Engineer: The target is a sulfhydryl oxidase from Rhabditida.

Target sequence: MMMWSKKLAAKKEANKASFNGKADEKTPVVKRSDCPVNKDELGRSTWNLLHTIAAVFPDRPTDTQKKDVVDTLTSLSKTYPCAHCAEDFRKDLVENPPQVEDREKLSKWMCELHNRVNEKIGKDIFDCSRTNERWFEGWRDGSCD

Starting minibinder: QKEYKLSKEEREEMFKVLSSIIEKLKNDEAPSEDEIKKLMEYKKILAQAMGQLELIQLANKAARMLRRYEERKAQ

This is the structural model for those sequences.
């Protein structure tokens, strides 16, 4: 049932309802699910976007398609709303140019980029041999069905 | 290589066929030989159609479910 007041732990009807506050002075604010994102949420969404861009990149891309994905990454490195993150990304793009020969190469490069970031922030390293299952095909055990 | 584009009619046909395959597989029913041929052809087309995320994902789901179905029936 309800917890209690300290005195009435076992007795019925002294239990308060789903929210014990009275509406005398304040009504509790209900937490919304549609608030501005924080850094962690933005990061997760950004990785979802980048990995999905790589996963759907053509097996035989045109020169325009190759240029457009490089431009996307370059522009993101200039505008990402974390100044230290954006600066690190710009340096990383110079040191590790995007591999845009085909879907497989770009997907692997994206996984390696993600792992370089994870290493810097102390997160686990992903096994890049499983990138295709994680971001393109879905896990083979049926857990994405 | 030229960017592949799908007409509205082509996208609608792919969606219908892929959805039919998935629905049959959910009910433990084999897709027809024609449907399986279409799935394989659609995957080739969609490998060049980067703007078609929904169709790509639907084709990948159908293919993953078909492989698991065939594995179950081979046991």
């Amino acid at each position: 049932m309800m917890m209690w007041s300290k005195k009435l732990a076992a007795k019925k009807e002294a239990n308060k309802a789903s929210f014990n506050g009275k509406a005398d002075e304040k009504t509790p604010v209900v937490k919304r699910s549609d608030c501005p994102v924080n850094k962690d949420e933005l990061g997760r969404s950004t990785w979802n976007l980048l990995h999905t861009i790589a996963a759907v990149f053509p097996d035989r891309p045109t020169d325009t398609q190759k240029k457009d994905v490089v431009d996307t990454l370059t522009s993101l490195s200039k505008t990402y709303p974390c100044a230290h993150c954006a600066e690190d990304f710009r340096k990383d793009l110079v040191e590790n140019p995007p591999q845009v020969e085909d879907r497989e190469k770009l997907s692997k490069w994206m996984c390696e980029l993600h792992n370089r970031v994870n290493e810097k922030i102390g997160k686990d390293i992903f096994d890049c041999s499983r990138t295709n299952e994680r971001w393109f095909e879905g896990w083979r055990d049926g857990s994405c069905d | 290589q030229k960017e592949y584009k799908l007409s509205k009619e082509e996208r609608e046909e792919m969606f219908k066929v892929l959805s039919s395959i998935i629905e049959k597989l959910k009910n433990d029913e084999a897709p027809s030989e024609d449907e399986i041929k279409k799935l394989m052809e659609y995957k080739k087309i969609l490998a060049q159609a980067m703007g078609q995320l929904e169709l790509i994902q639907l084709a990948n789901k159908a293919a993953r479910m078909l492989r698991r179905y065939e594995e179950r029936k081979a046991q």

Analyst: The structures here are computed, so every effect on binding is a prediction rather than a measurement.

Engineer: What does the binder mutation Met65Val do?

Analyst: It is predicted to be neutral, so the starting design remains the reference. Met65, in the binder's third helix, rests against the target's Asp145, which the shorter valine only grazes. That contact appears to contribute little as it stands.

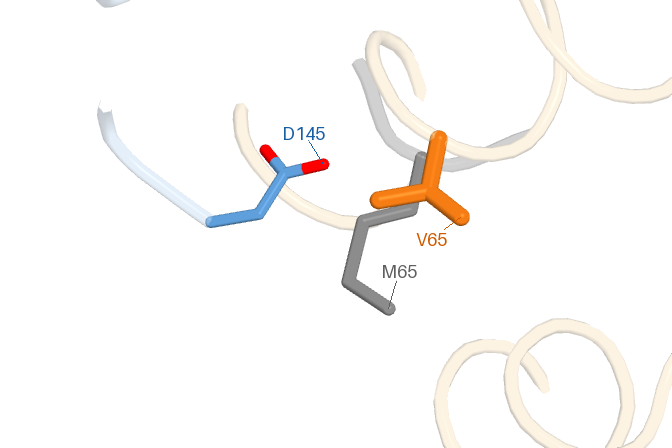
Met65Val beside target Asp145, with the old side chain gray, the new one orange and the target blue. Throughout, dashed lines are the polar contacts of just the one model drawn; only those that persist from model to model count as bonds in the text.

Engineer: How about Ala47Glu/Arg68Ala?

Analyst: The pair is predicted to be strongly deleterious. Glu47, in the second helix, keeps the backbone hydrogen bond to target Asp59 but brings a negative charge beside it. Ala68, in the third helix, gives up arginine's hydrogen bonds to the backbone of target Arg140 and Asp141. Either change could be responsible.

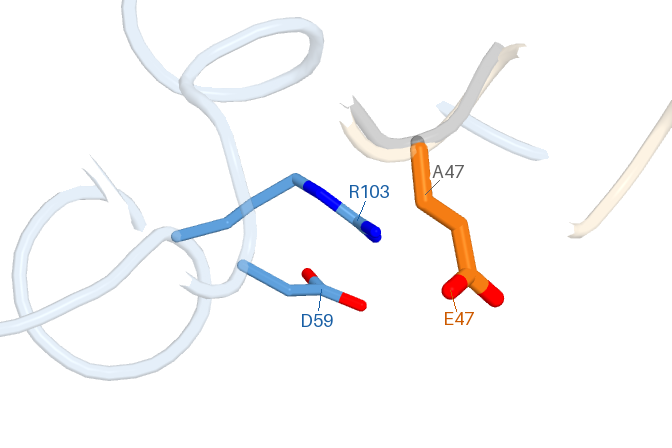
Ala47Glu with target Asp59 and Arg103.

Engineer: And Arg68Tyr alone?

Analyst: It comes out behind in the prediction. Tyrosine still hydrogen-bonds to the target backbone, now at Arg140 and Gly142, but the binder's Arg64 loses touch with target Gly138. This acidic loop probably suits a flexible, positive side chain better than a neutral ring.

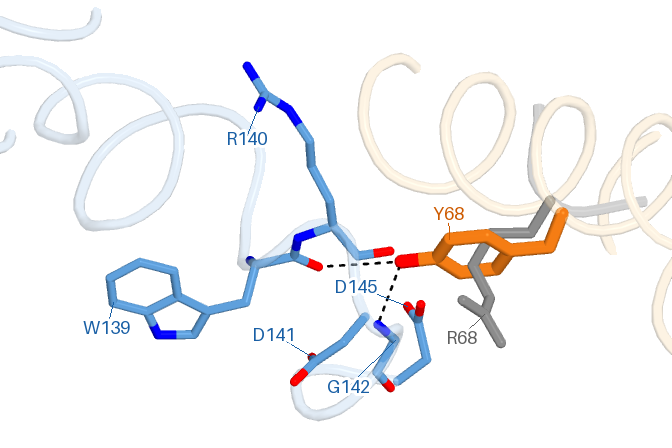
Arg68Tyr with the target loop around Arg140, Asp141 and Gly142.

Engineer: What happens with Met50Pro?

Analyst: It is predicted to stabilize the complex and becomes the reference. In the loop between the binder's second and third helices, proline keeps methionine's contacts with target Val56 and Pro58 while dropping the one with Gln65. Its ring may stiffen the loop against this nonpolar patch. Binder Asn60 also gains contact with target Glu137, but it does so in the earlier rounds too, whatever their outcome.

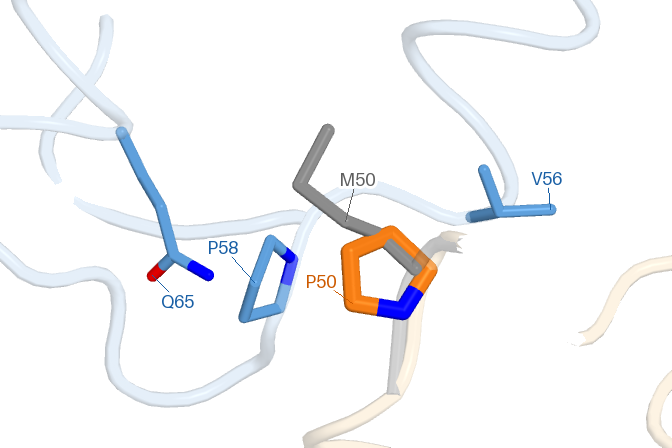
Met50Pro with target Val56, Pro58 and Gln65.

Engineer: What about Leu53Ser?

Analyst: It falls far behind in the prediction. Leu53, in the third helix, sits against target Thr52, whereas serine loses that contact and only brushes target Val56. A small polar residue likely leaves this nonpolar spot unfilled.

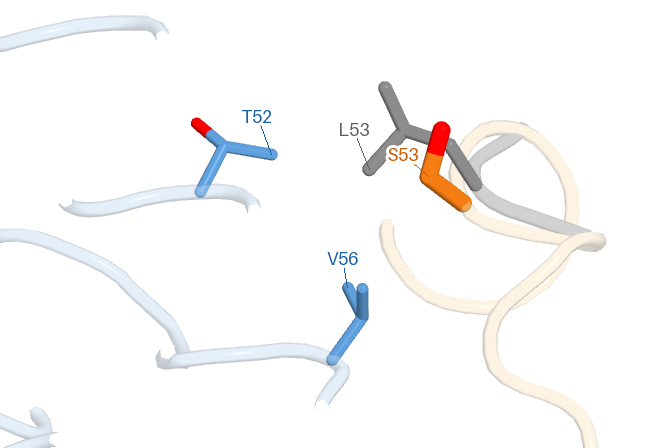
Leu53Ser with target Thr52 and Val56.

Engineer: How does Ala47Ser/Arg67Phe fare?

Analyst: The pair is predicted to be beneficial, and both mutations enter the reference. Ser47 meets target Asp59 much as alanine does, backbone hydrogen bond included. In the third helix, Arg67 holds a positive charge near target Arg140, while phenylalanine lies against that residue without repulsion. That is a plausible source of the gain, though this round cannot separate the mutations.

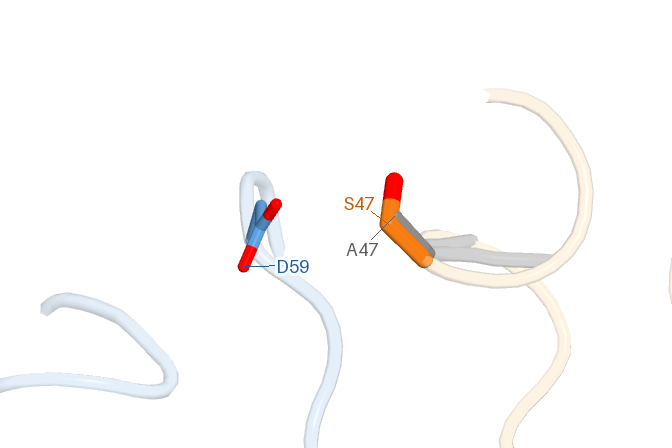
Ala47Ser beside target Asp59.

Engineer: What does Ile56Arg do?

Analyst: It is predicted to destabilize the complex severely. The binder's Ile56, in the third helix, nestles against target Val56 and Phe136. Arginine keeps those contacts and hydrogen-bonds to the Val56 backbone, but brings its charge near target Arg103. Binder Pro50 also comes away from target Val56 and Pro58, and binder Asn60 no longer rests on Phe136. Crowding and repulsion probably outweigh the new bond.

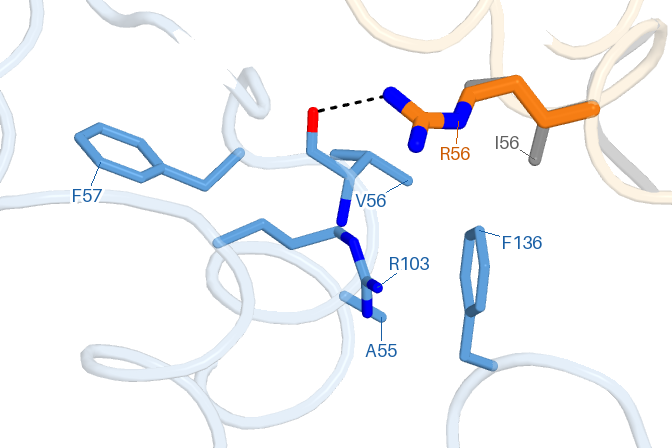
Ile56Arg with target Val56, Arg103 and Phe136.

Engineer: And Gln1Asn?

Analyst: The prediction is neutral, and the reference stands. Glutamine at the binder's N-terminus has no stable contact in the reference, and asparagine only skims target Arg60 and Thr62.

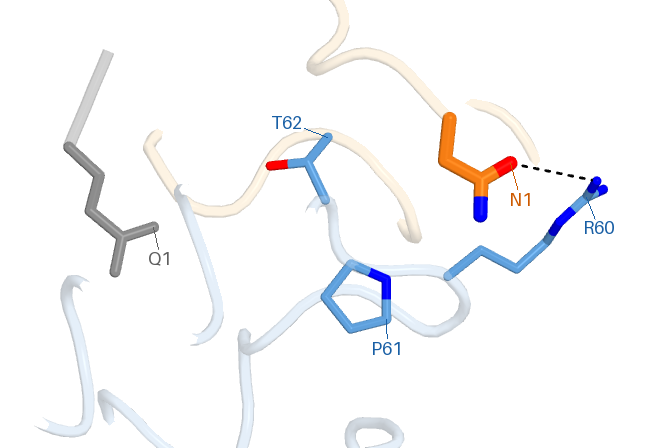
Gln1Asn near target Arg60, Pro61 and Thr62, with the old binder overlaid on the new pose.

Engineer: What about Gln1Asn/Lys5Val?

Analyst: This is also predicted to be neutral. Asn1 now lies along target Arg60, Pro61 and Thr62 and hydrogen-bonds to the Pro61 backbone, while position 5, in the same binder tail, stays off the target. Contacts from a mobile end may be too fleeting to matter.

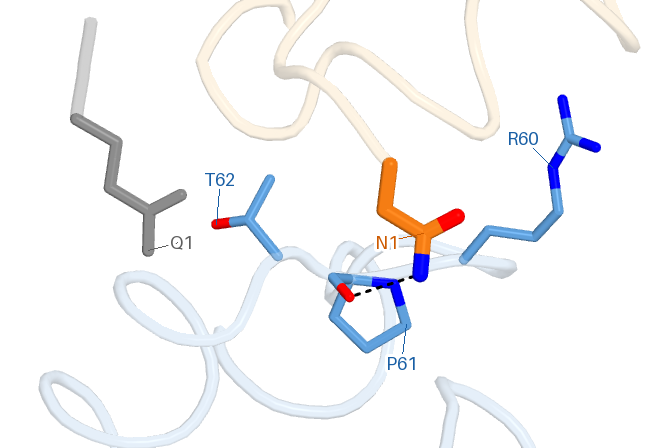
Gln1Asn with target Arg60, Pro61 and Thr62, the old binder superimposed on the new pose.

Engineer: And Gln1Asn/Glu12Lys?

Analyst: It comes out level in the prediction. Asn1 makes the same contacts as in the previous round. Position 12, in the first helix, engages the target with neither charge.

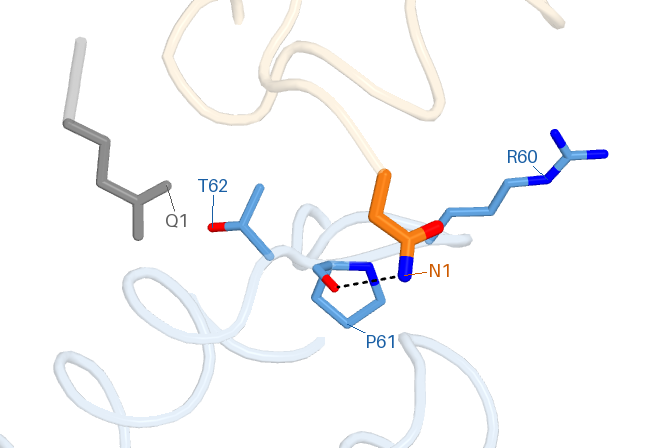
Gln1Asn beside target Arg60, Pro61 and Thr62, with the old binder laid over the new pose.

Engineer: How does Ser47Lys/Ile56Phe do?

Analyst: The prediction puts it far behind. Lys47 keeps the backbone bond to target Asp59 and reaches Phe136, but approaches the positive Arg103. Binder Phe56 still meets target Val56 and Phe136, yet binder Pro50 lifts off its patch and binder Gln48 loses its hydrogen bond to the Asp59 backbone. The larger side chains may pry this region apart, though the blame cannot be divided.

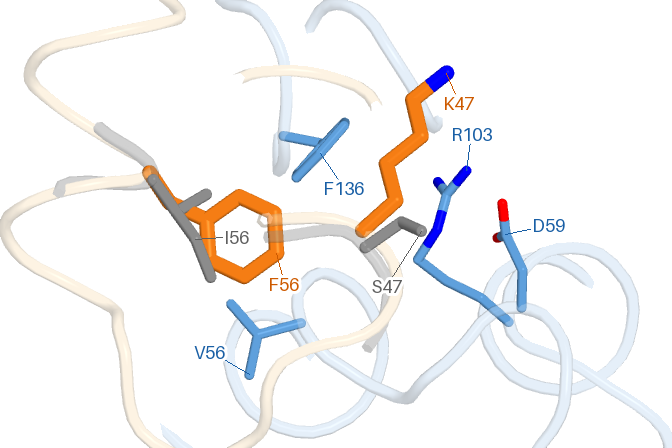
Ser47Lys/Ile56Phe with target Val56, Asp59, Arg103 and Phe136.

Engineer: What about Gln1Asn/Glu54Pro?

Analyst: The predicted effect is neutral. Asn1 just brushes target Thr62, and position 54 makes no lasting contact before or after. Proline may be tolerated there because it sits near the start of the third helix.

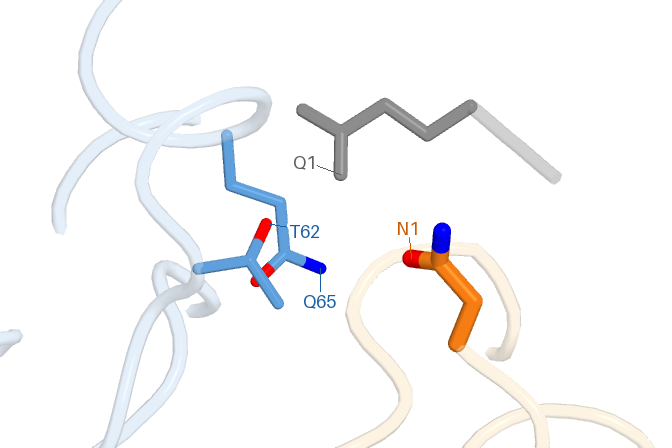
Gln1Asn near target Thr62 and Gln65, with the old binder overlaid on the new pose.

Engineer: And Ser20Glu?

Analyst: It ties with the reference in the prediction. This first-helix position is away from the target, so the added charge has no partner there.

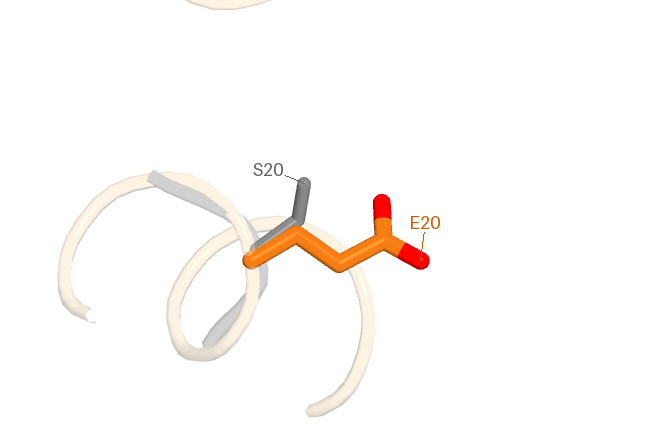
Ser20Glu, with no target residue close enough to draw.

Engineer: What does Phe15His do?

Analyst: It too is predicted to be neutral and is not kept. Neither ring engages the target from this spot in the first helix.

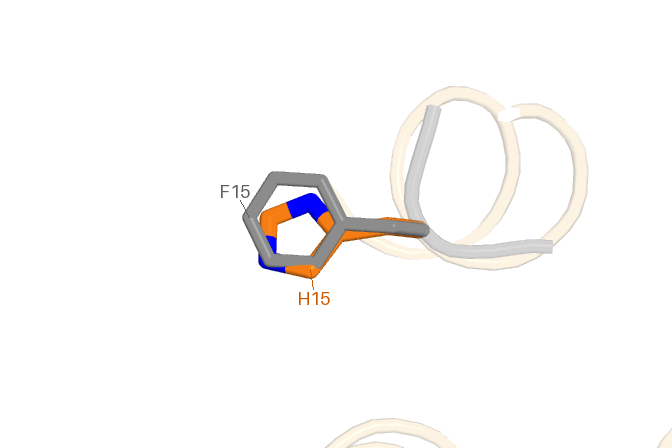
Phe15His, with no target residue near enough to show.

Engineer: How about Pro50Leu/Asn60Val?

Analyst: The pair is predicted to be strongly deleterious, and the binder cannot be placed reliably on the target. In the reference, binder Asn60, in the third helix, hydrogen-bonds to the backbone of target Phe136, which valine's side chain cannot do. Leucine also removes the loop's proline constraint. Either might matter, but there are no dependable new contacts to judge by.

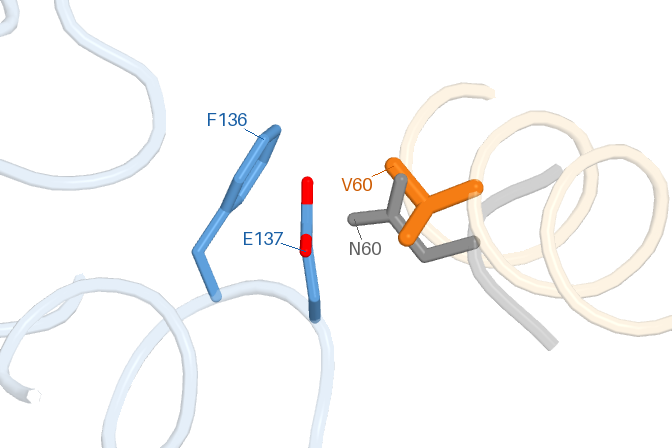
Asn60Val with target Phe136 and Glu137.

Engineer: And Ser47Lys/Gln48Pro?

Analyst: It is predicted to destabilize the complex greatly. Binder Gln48, in the second helix, hydrogen-bonds to the backbone of target Asp59 and Arg60. Proline cannot donate such bonds and shifts to target Val56, Arg103 and Phe136, while Lys47 leaves Asp59. Binder Ala49 gains a backbone bond to target Val56, but binder Pro50 and Ile56 both lose that residue. Together the mutations seem to unseat this part of the interface.

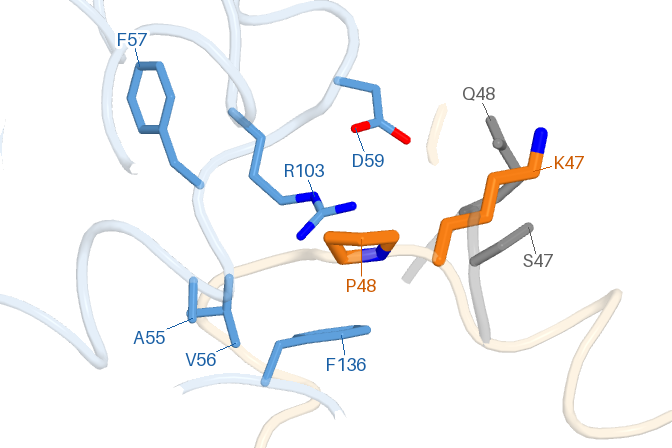
Ser47Lys/Gln48Pro with target Val56, Asp59, Arg103 and Phe136, the old binder superimposed on the new pose.

Engineer: What happens with Met65Phe?

Analyst: It comes out ahead in the prediction and becomes the reference. Methionine only grazes target Asp145 by this stage, whereas phenylalanine rests against it, although binder Arg64 loses contact with target Cys144. Since valine makes no difference earlier, the broad ring may cover the target's C-terminal end better than either aliphatic side chain.

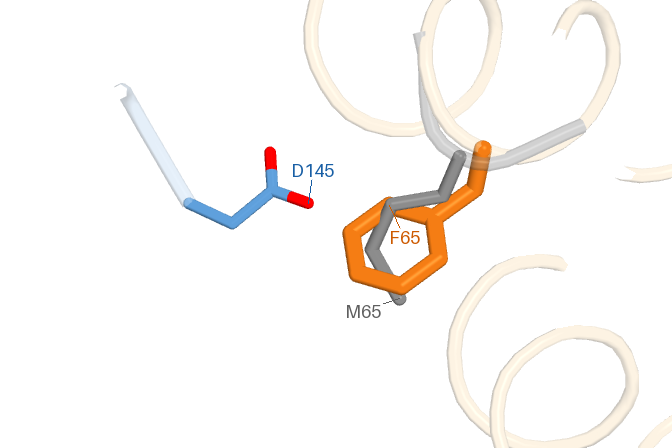
Met65Phe beside target Asp145.

Engineer: And Phe67Gln?

Analyst: It is predicted to be deleterious, so phenylalanine stays. Glutamine hardly reaches target Arg140. Both residues are uncharged, which suggests that the ring offers more than relief from repulsion, perhaps a favorable contact between its face and arginine's positive charge.

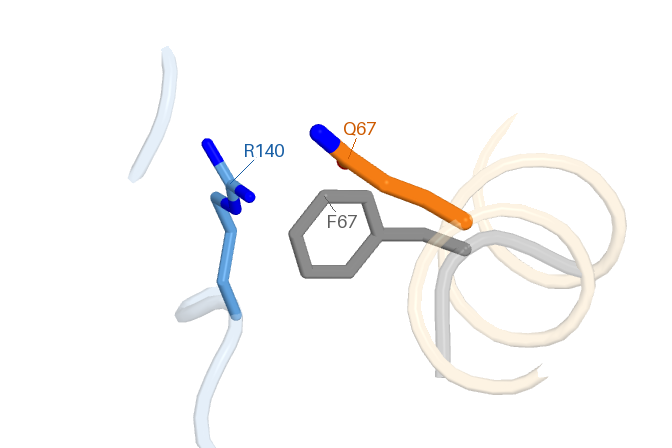
Phe67Gln beside target Arg140.

Engineer: Which design is best overall?

Analyst: The one carrying Ala47Ser/Met50Pro/Met65Phe/Arg67Phe. It comes out far ahead of the start in the prediction, with a confidently modeled interface.

Final sequence: QKEYKLSKEEREEMFKVLSSIIEKLKNDEAPSEDEIKKLMEYKKILSQAPGQLELIQLANKAARFLFRYEERKAQ

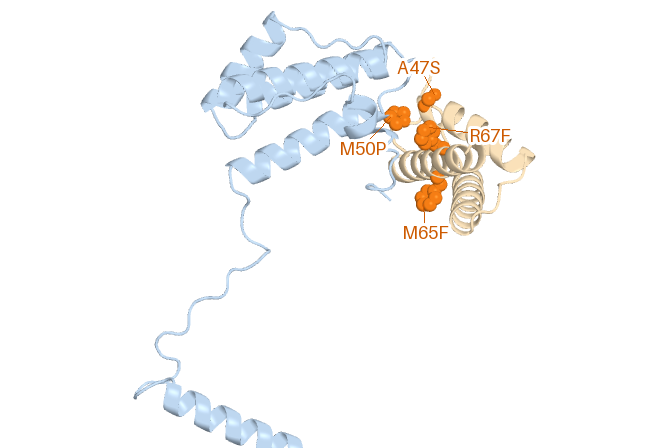
The final complex, with the target pale blue, the binder pale orange and the mutated side chains as orange spheres.

Engineer: What does this target want from a binder?

Analyst: The predictions favor compact nonpolar side chains on the patch formed by target Thr52, Val56, Pro58 and Phe136, supplied by binder Pro50, Leu53 and Ile56. Beside these, they favor a small residue at binder position 47, with Gln48 and Asn60 hydrogen-bonding to the target backbone, though those three positions change only in paired mutations.

Along the target's C-terminal loop, the favored design has aromatic rings at binder positions 65 and 67, against Asp145 and Arg140. Binder Arg64 and Arg68 bond to that loop's backbone and form salt bridges with Asp145.

The predictions argue against a small polar residue at binder position 53, arginine at 56 and tyrosine at 68. Less directly, they warn against extra bulk at 47 or 56, proline at 48, and like charges near target Asp59, Arg103 or Arg140. The mutations tried in the binder's tail and first helix make little predicted difference.